Sequence changes in a nanobody designed against a bacterial DUF3850 protein

The target was a bacterial protein containing a DUF3850 domain. Its site consisted mainly of β-strands, with a few loop residues.

Target sequence: MARHELKILPQYFDAQLSGAKPFEVRCFDRDYQVGDEILLREIHPPYNVARPGAYTGRTILLIITYLLSGHDFEGIATGYVVLGTKFIAEAVSPNETKN

Starting nanobody (VHH): EVQLVESGGGVVQPGGSLRLSCAASGSTFSVILSAWYRQAPGKQRELVALILYNGRTHSADSVKGRFTISRVNAKDTVYLQMNSLRPEDTALYYCYMMFARGRGSRDYWGQGTLVTVSS

The two are predicted to dock like this:
Amino acid sequence: MARHELKILPQYFDAQLSGAKPFEVRCFDRDYQVGDEILLREIHPPYNVARPGAYTGRTILLIITYLLSGHDFEGIATGYVVLGTKFIAEAVSPNETKN
Amino acid sequence: EVQLVESGGGVVQPGGSLRLSCAASGSTFSVILSAWYRQAPGKQRELVALILYNGRTHSADSVKGRFTISRVNAKDTVYLQMNSLRPEDTALYYCYMMFARGRGSRDYWGQGTLVTVSS
């Protein structure tokens, strides 16, 4: 089982944190497995004037509970996956004060 | 079928200690997460502590430094060592385990064991 580091915009970060969005839709460009950890790292939007794309310092640790891919379900585009997730912890990363 | 059996609850004075244990019976291969939750009367069930397959742990802020979750892999048993107990720790404590199953997961809950901290 592995840990995957992924970027996320503040709106979706807040939705994950609140429990409203217990899933992630991602390109299936790596070997996601049930039981893998996801470290979501919040970034400022690309259109942010001061710090475009920079990490905010907030993170969420999730665990993958389900995989539903375009290979398994016709309603999902080929090359994409829906990851069911369970919230584990929120933290401020000690080394994420810079890009 | 997996069944979770909790034990170790009881009545204890403030400042006291208890150790909760949870044993899984049946097929427990591929455990990815074990945890303890608690629910006090009139409150929502809350996470107390969890331990991942790789041994990493996380605890609620209210219990950090006082409660320690641990696991004995060979026995499919998870423990919660509860020290410096306070009246606000009074609750029904539930064991929780999540198992990997194919492309999904399956979770199991124990029936709960009551912890009462009273002077």
């Amino acid at each position: 089982m592995a840990r995957h580091e992924l970027k996320i915009l503040p709106q979706y970060f807040d939705a994950q944190l609140s429990g409203a969005k217990p899933f992630e839709v991602r390109c299936f460009d790596r070997d996601y497995q049930v039981g893998d950890e996801i470290l979501l790292r919040e970034i400022h939007p690309p259109y942010n004037v001061a710090r475009p794309g920079a990490y905010t310092g907030r993170t969420i640790l999730l665990i993958i509970t389900y995989l539903l891919s375009g290979h398994d379900f016709e309603g999902i585009a080929t090359g994409y996956v829906v990851l069911g997730t369970k919230f584990i912890a929120e933290a401020v990363s000690p080394n994420e004060t810079k890009n | 079928e997996v069944q979770l059996v909790e034990s170790g609850g009881g009545v204890v004075q403030p400042g006291g200690s208890l150790r909760l244990s949870c044993a899984a019976s049946g097929s427990t291969f591929s455990v990815i997460l074990s945890a303890w939750y608690r629910q006090a009367p009139g409150k929502q069930r809350e996470l107390v502590a969890l331990i991942l397959y790789n041994g990493r742990t996380h605890s609620a802020d209210s219990v950090k430094g006082r409660f320690t979750i641990s696991r004995v892999n060979a026995k499919d048993t998870v423990y919660l060592q509860m020290n410096s107990l306070r009246p606000e720790d009074t609750a029904l404590y539930y064991c929780y385990m999540m198992f990997a199953r194919g492309r999904g997961s399956r979770d199991y809950w124990g029936q709960g064991t009551l912890v009462t901290v009273s002077s």

Residues were numbered sequentially along each chain, without an antibody numbering scheme. The site included the target's hydrophobic Ile63 and Ile88, the strand residues Thr65 to Leu67, and the charged Arg3, Glu37, Asp72 and Lys86. All structures and effects on binding were computed, and none was measured. Each mutant was compared with the parent sequence, meaning the best design up to that point. Every change was made in the nanobody.

The first mutant, L33R, replaced a CDR1 leucine that lay at the edge of contact with the target's Ile63, Lys86 and Ile88. Predicted binding was greatly reduced, and no reliable complex was obtained. A long, positive side chain probably suited neither the two isoleucines nor the lysine.

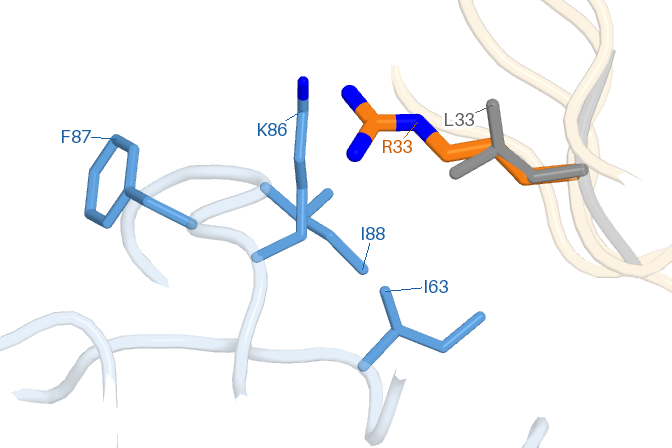
L33R near the target's Ile63, Lys86 and Ile88, with the old side chain in gray, the new one in orange and target residues in blue. Throughout, dashed lines are the polar contacts of just the one model drawn; the text goes by what most predictions agree on, which may be fewer bonds.

L50G and R103W were made together. Leu50 in CDR2 rested against the target's Ile88, while Arg103 in CDR3 formed a backbone hydrogen bond with its Leu67 and a salt bridge with its Asp72. Predicted affinity decreased, and the binding mode became uncertain. Either the lost leucine packing or the bulky tryptophan could have been responsible.

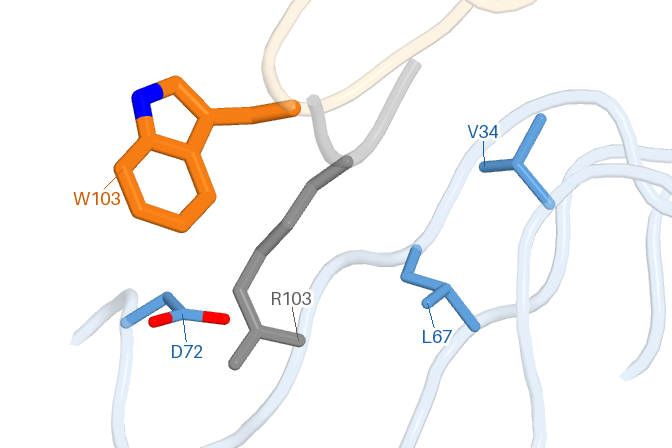
R103W overlaid on the parent complex, with the target's Val34, Leu67 and Asp72.

R103L altered that same Asp72-pairing arginine alone. Predicted binding was essentially unchanged. Leu103 kept the backbone bond to the target's Leu67, suggesting that the salt bridge was dispensable. The parent sequence was retained.

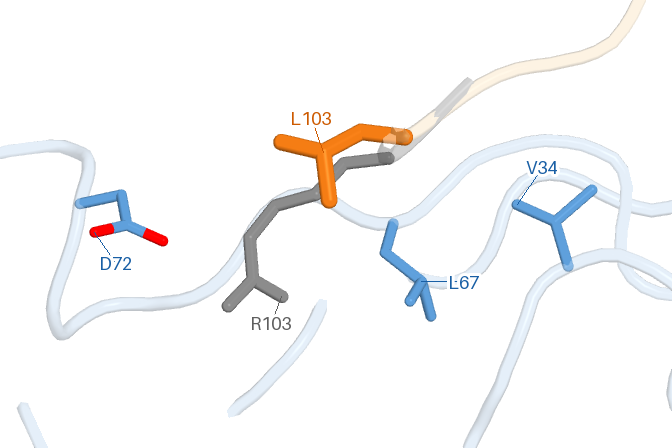
R103L with the target's Val34, Leu67 and Asp72.

M98I replaced a CDR3 methionine that lay against the target's Thr65. The change was predicted to improve binding, and this mutant became the parent sequence. Ile98 contacted the target's Lys86 instead, while the nanobody's Ile32 and Leu33 gained packing with Ile63, and its Arg56 with Glu37. The shorter, branched side chain may have let CDR1 settle closer to the hydrophobic surface.

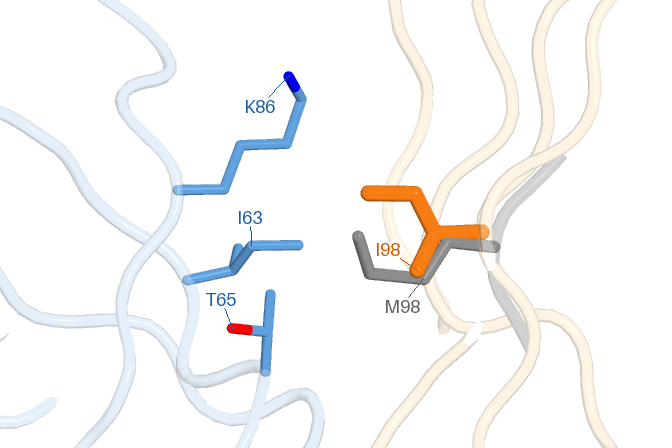
M98I with the target's Ile63, Thr65 and Lys86.

R103P returned to the arginine that bonded with the target's Leu67 and Asp72. Predicted affinity fell. Pro103 retained the backbone bond and contacted the target's Tyr66, but lost the salt bridge. Since leucine had been tolerated without that bridge, the constraint proline places on the loop was the likelier cause.

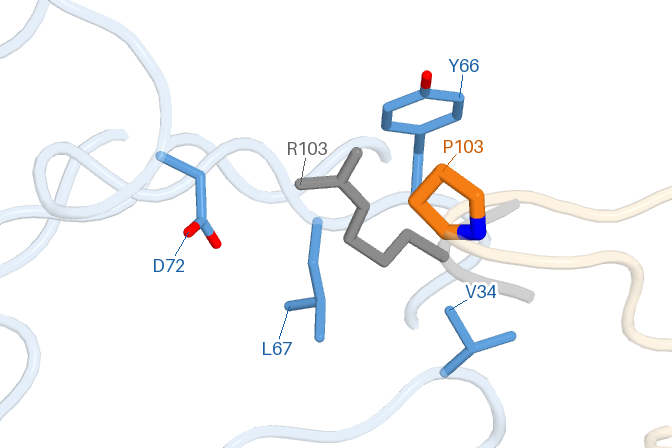
R103P with the target's Val34, Tyr66, Leu67 and Asp72.

G102P changed the adjacent glycine, which only grazed the target's Val34. This was predicted to weaken binding. Pro102 had no stable target contact, and packing was lost between the nanobody's Leu52 and Ile63 and between its Arg56 and Glu37. A stiffer CDR3 may have shifted the whole nanobody.

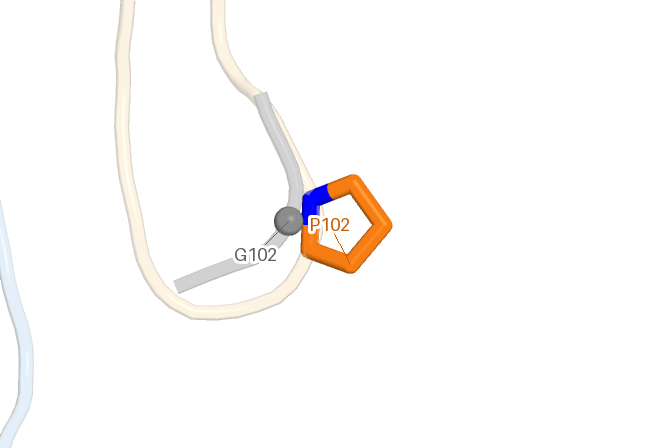
G102P, with no target residue near enough to be drawn.

L33R was then made in the Ile98 parent sequence, where Leu33 sat against the target's Ile63. Predicted binding was sharply reduced, with no dependable placement of the nanobody. A charge again appeared ill suited to this hydrophobic contact.

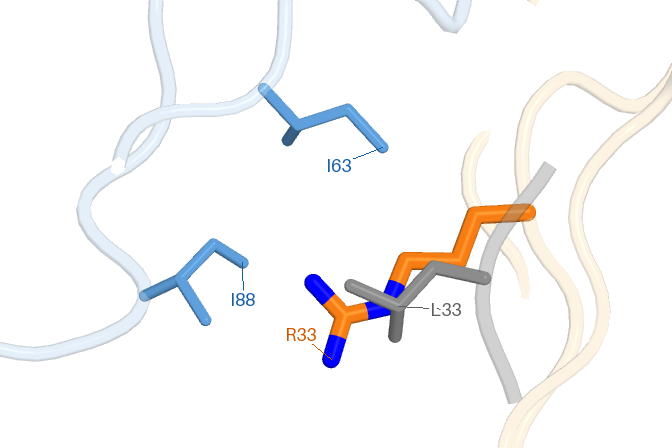
L33R with the target's Ile63 and Ile88.

L33D and G102Q replaced the leucine on the target's Ile63 and the glycine near its Val34. Predicted affinity decreased greatly, and the complex could not be modelled with confidence. The result was consistent with position 33 disfavoring either charge, although the glutamine may have contributed.

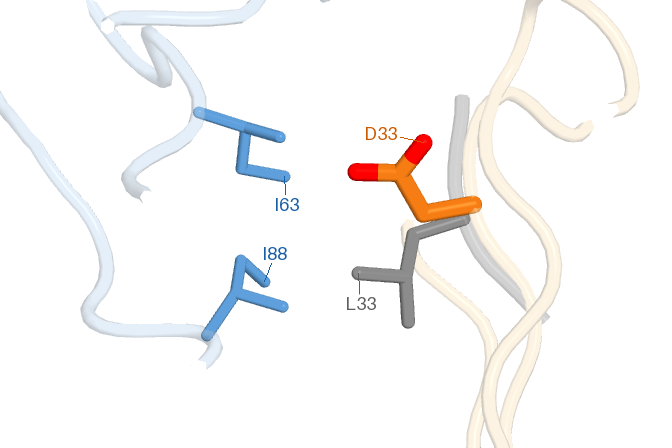
L33D overlaid on the parent complex, with the target's Ile63 and Ile88.

The next mutant combined R56S, Y96W and G104V. Arg56 in CDR2 formed a salt bridge with the target's Glu37 but also lay against its like-charged Arg3. In CDR3, Tyr96 contacted the target's Lys86, and Gly104 skimmed its Val34, Thr65 and Tyr66. The combination was predicted to impair binding severely. No reliable complex emerged, so the effects of the lost salt bridge and the two larger side chains could not be separated.

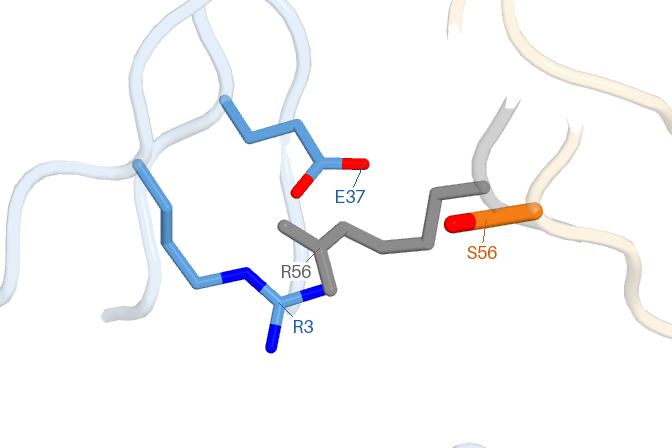
R56S with the target's Arg3 and Glu37.

Y96P altered only the tyrosine that contacted the target's Lys86. Predicted binding was much reduced, and the nanobody's position was poorly defined. Proline removed the aromatic ring and a backbone hydrogen-bond donor, and may have disturbed the strand leading into CDR3.

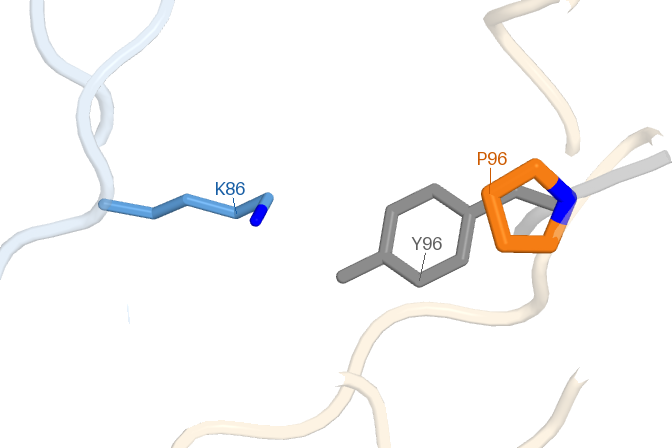
Y96P overlaid on the parent complex, with the target's Lys86.

Y53V and G104V replaced a CDR2 tyrosine resting on the target's Met1 and the glycine near its Val34, Thr65 and Tyr66. Predicted affinity decreased. Val53 still touched Met1 and Val104 met Tyr66, while the nanobody's Leu52 lost contact with Ile63. Valine may have crowded position 104, but neither change was tested alone.

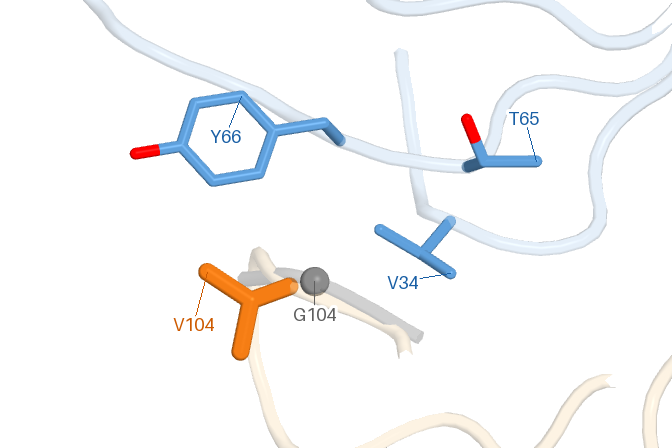
G104V with the target's Val34, Thr65 and Tyr66.

L52R and Y53I changed adjacent CDR2 residues, the leucine lying against the target's Glu37 and Ile63 and the tyrosine against its Met1. The pair was predicted to weaken binding. Ile53 kept the Met1 contact, and the nanobody's Asn54 gained one. Arg52 reached Ile88 and took over the Glu37 salt bridge from Arg56, but it left Ile63 and approached the target's Arg3. It probably gave up hydrophobic packing for no net electrostatic gain.

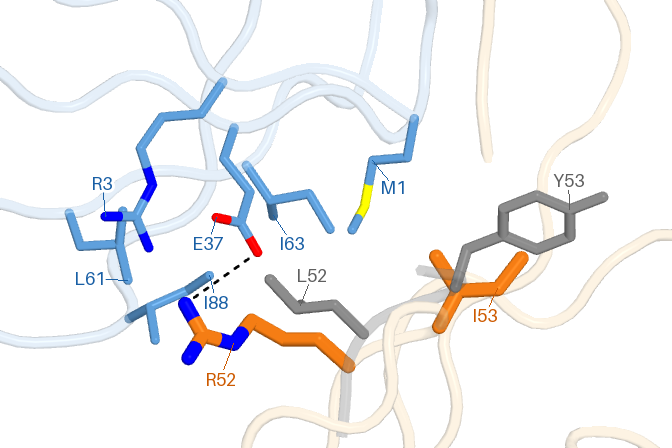
L52R and Y53I with the target's Met1, Arg3, Glu37, Ile63 and Ile88.

L50V shortened the leucine that contacted the target's Ile88. Predicted binding stayed about the same, and the parent sequence was kept. Val50 scarcely reached Ile88, and the nanobody's Leu52 lost its Ile63 contact, so a modest loss of packing here appeared tolerable.

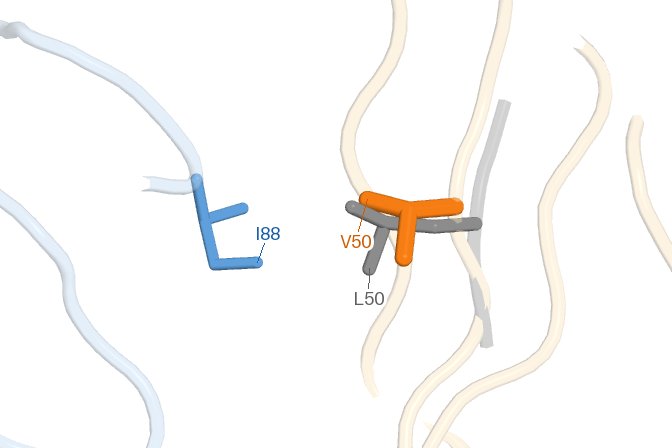
L50V with the target's Ile88.

Y53S and N54S replaced the tyrosine on the target's Met1 and an asparagine that only brushed its Glu37. Predicted affinity increased greatly, making this mutant the parent sequence. Ser53 made only faint contact with Met1 and Gly35, whereas Ser54 formed a hydrogen bond with Glu37. The nanobody's Leu33 gained packing with Lys86 and its Leu52 with Ile88, although Arg56 lost its packing with Glu37. The smaller side chains may together have seated CDR2 better while offering a hydroxyl to the carboxylate.

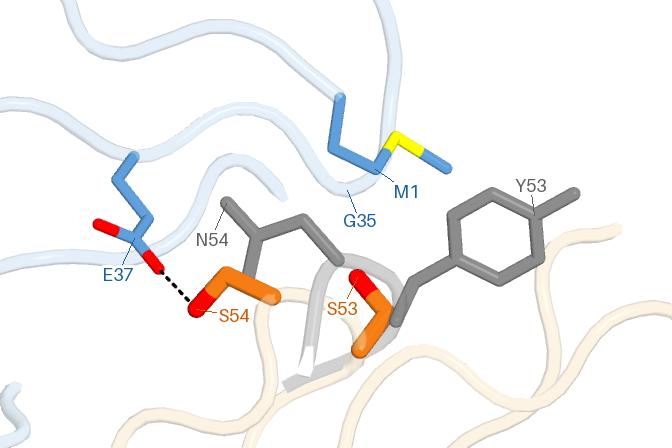
Y53S and N54S with the target's Met1, Gly35 and Glu37.

A100Y and R103H were combined in CDR3. Ala100 lay marginally against the target's Val34, and Arg103 bonded with its Leu67 and Asp72. Predicted binding was strongly reduced. Tyr100 contacted the target's Met1, Val34 and Gly35, and Tyr96 gained a hydrogen bond to Lys86. However, His103 kept neither bond, and the recently gained Leu33 and Leu52 contacts disappeared. The new rings may have pushed CDR3 off the target strand.

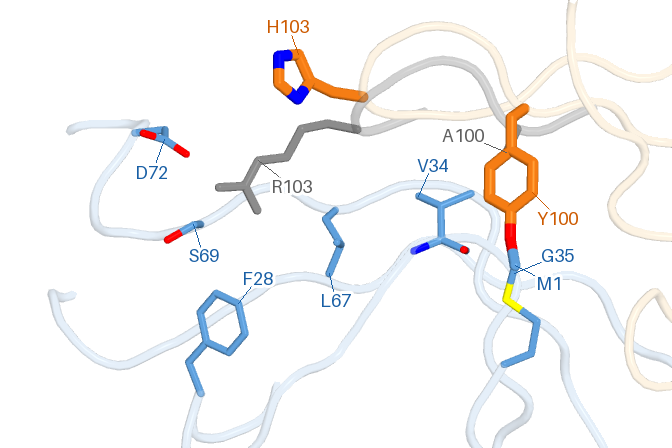
A100Y and R103H with target residues including Met1, Val34, Gly35, Leu67 and Asp72.

Another mutant carried S30T, R56V and G104A. Ser30 in CDR1 had no stable target contact, Arg56 paired with the target's Glu37 close to its Arg3, and Gly104 lightly touched its Val34, Thr65 and Tyr66. These changes were predicted to strengthen binding and were carried into the parent sequence. Thr30 remained out of contact, Val56 only grazed Arg3, Glu37 and Leu61, and Ala104 rested against Tyr66. Relief of repulsion from Arg3 and the added methyl contact were both plausible causes.

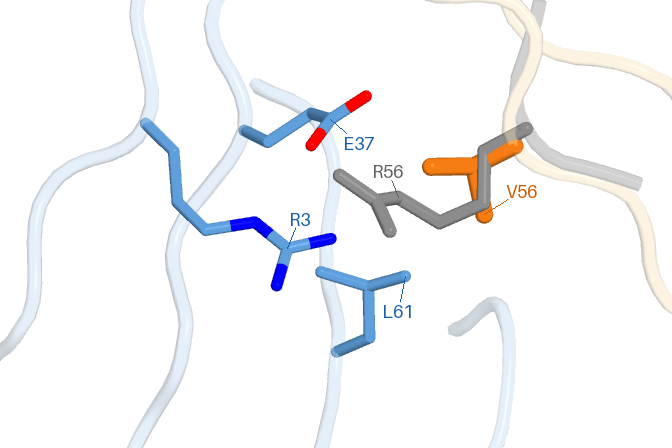
R56V with the target's Arg3, Glu37 and Leu61.

H58V, A104G and R106L were introduced together. His58 in CDR2 contacted the target's Ala89, Ala104 contacted its Tyr66, and Arg106 in CDR3 had no stable partner. Predicted affinity was about the same, so the parent sequence was retained. Val58 and Gly104 touched the target only lightly, and Leu106 made no lasting contact. Unless the changes offset one another, neither the histidine nor the alanine was essential.

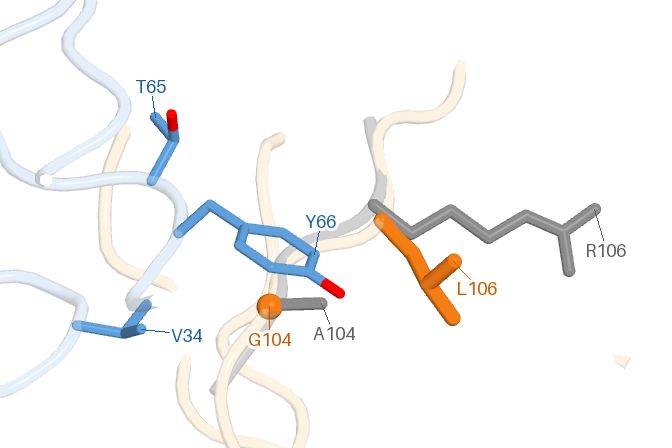
A104G and R106L with the target's Val34, Thr65 and Tyr66.

The best design carried S30T, Y53S, N54S, R56V, M98I and G104A. Its interface was modelled with confidence, and its predicted binding was greatly improved over the start.

Final sequence: EVQLVESGGGVVQPGGSLRLSCAASGSTFTVILSAWYRQAPGKQRELVALILSSGVTHSADSVKGRFTISRVNAKDTVYLQMNSLRPEDTALYYCYMIFARGRASRDYWGQGTLVTVSS

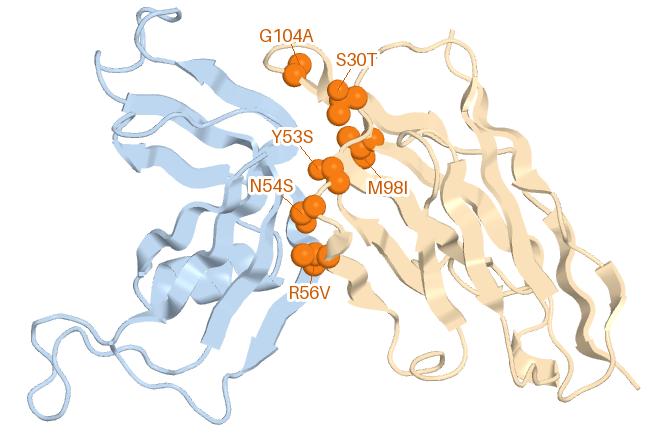
The final complex, with the target in pale blue, the nanobody in pale orange and side chains that differ from the start as orange spheres.

Overall, the predictions favored aliphatic side chains at nanobody positions 32, 33, 50 and 52, covering the target's Ile63 and Ile88, with isoleucine at 98 against its Lys86. They favored serines at 53 and 54 as a pair, the latter hydrogen-bonded to the target's Glu37, and accepted a neutral residue at 56 near its Arg3. In CDR3, the favored designs kept backbone hydrogen bonds from position 103 to the target's Leu67 and from Ser105 to its Thr65, with glycine or alanine at 104. The salt bridge to the target's Asp72 appeared optional. The predictions argued against charge at 33 and proline at 96, 102 or 103. Arginine at 52, valine at 104 and aromatic rings at 100 or 103 were also disfavored, though each was tested only alongside other changes.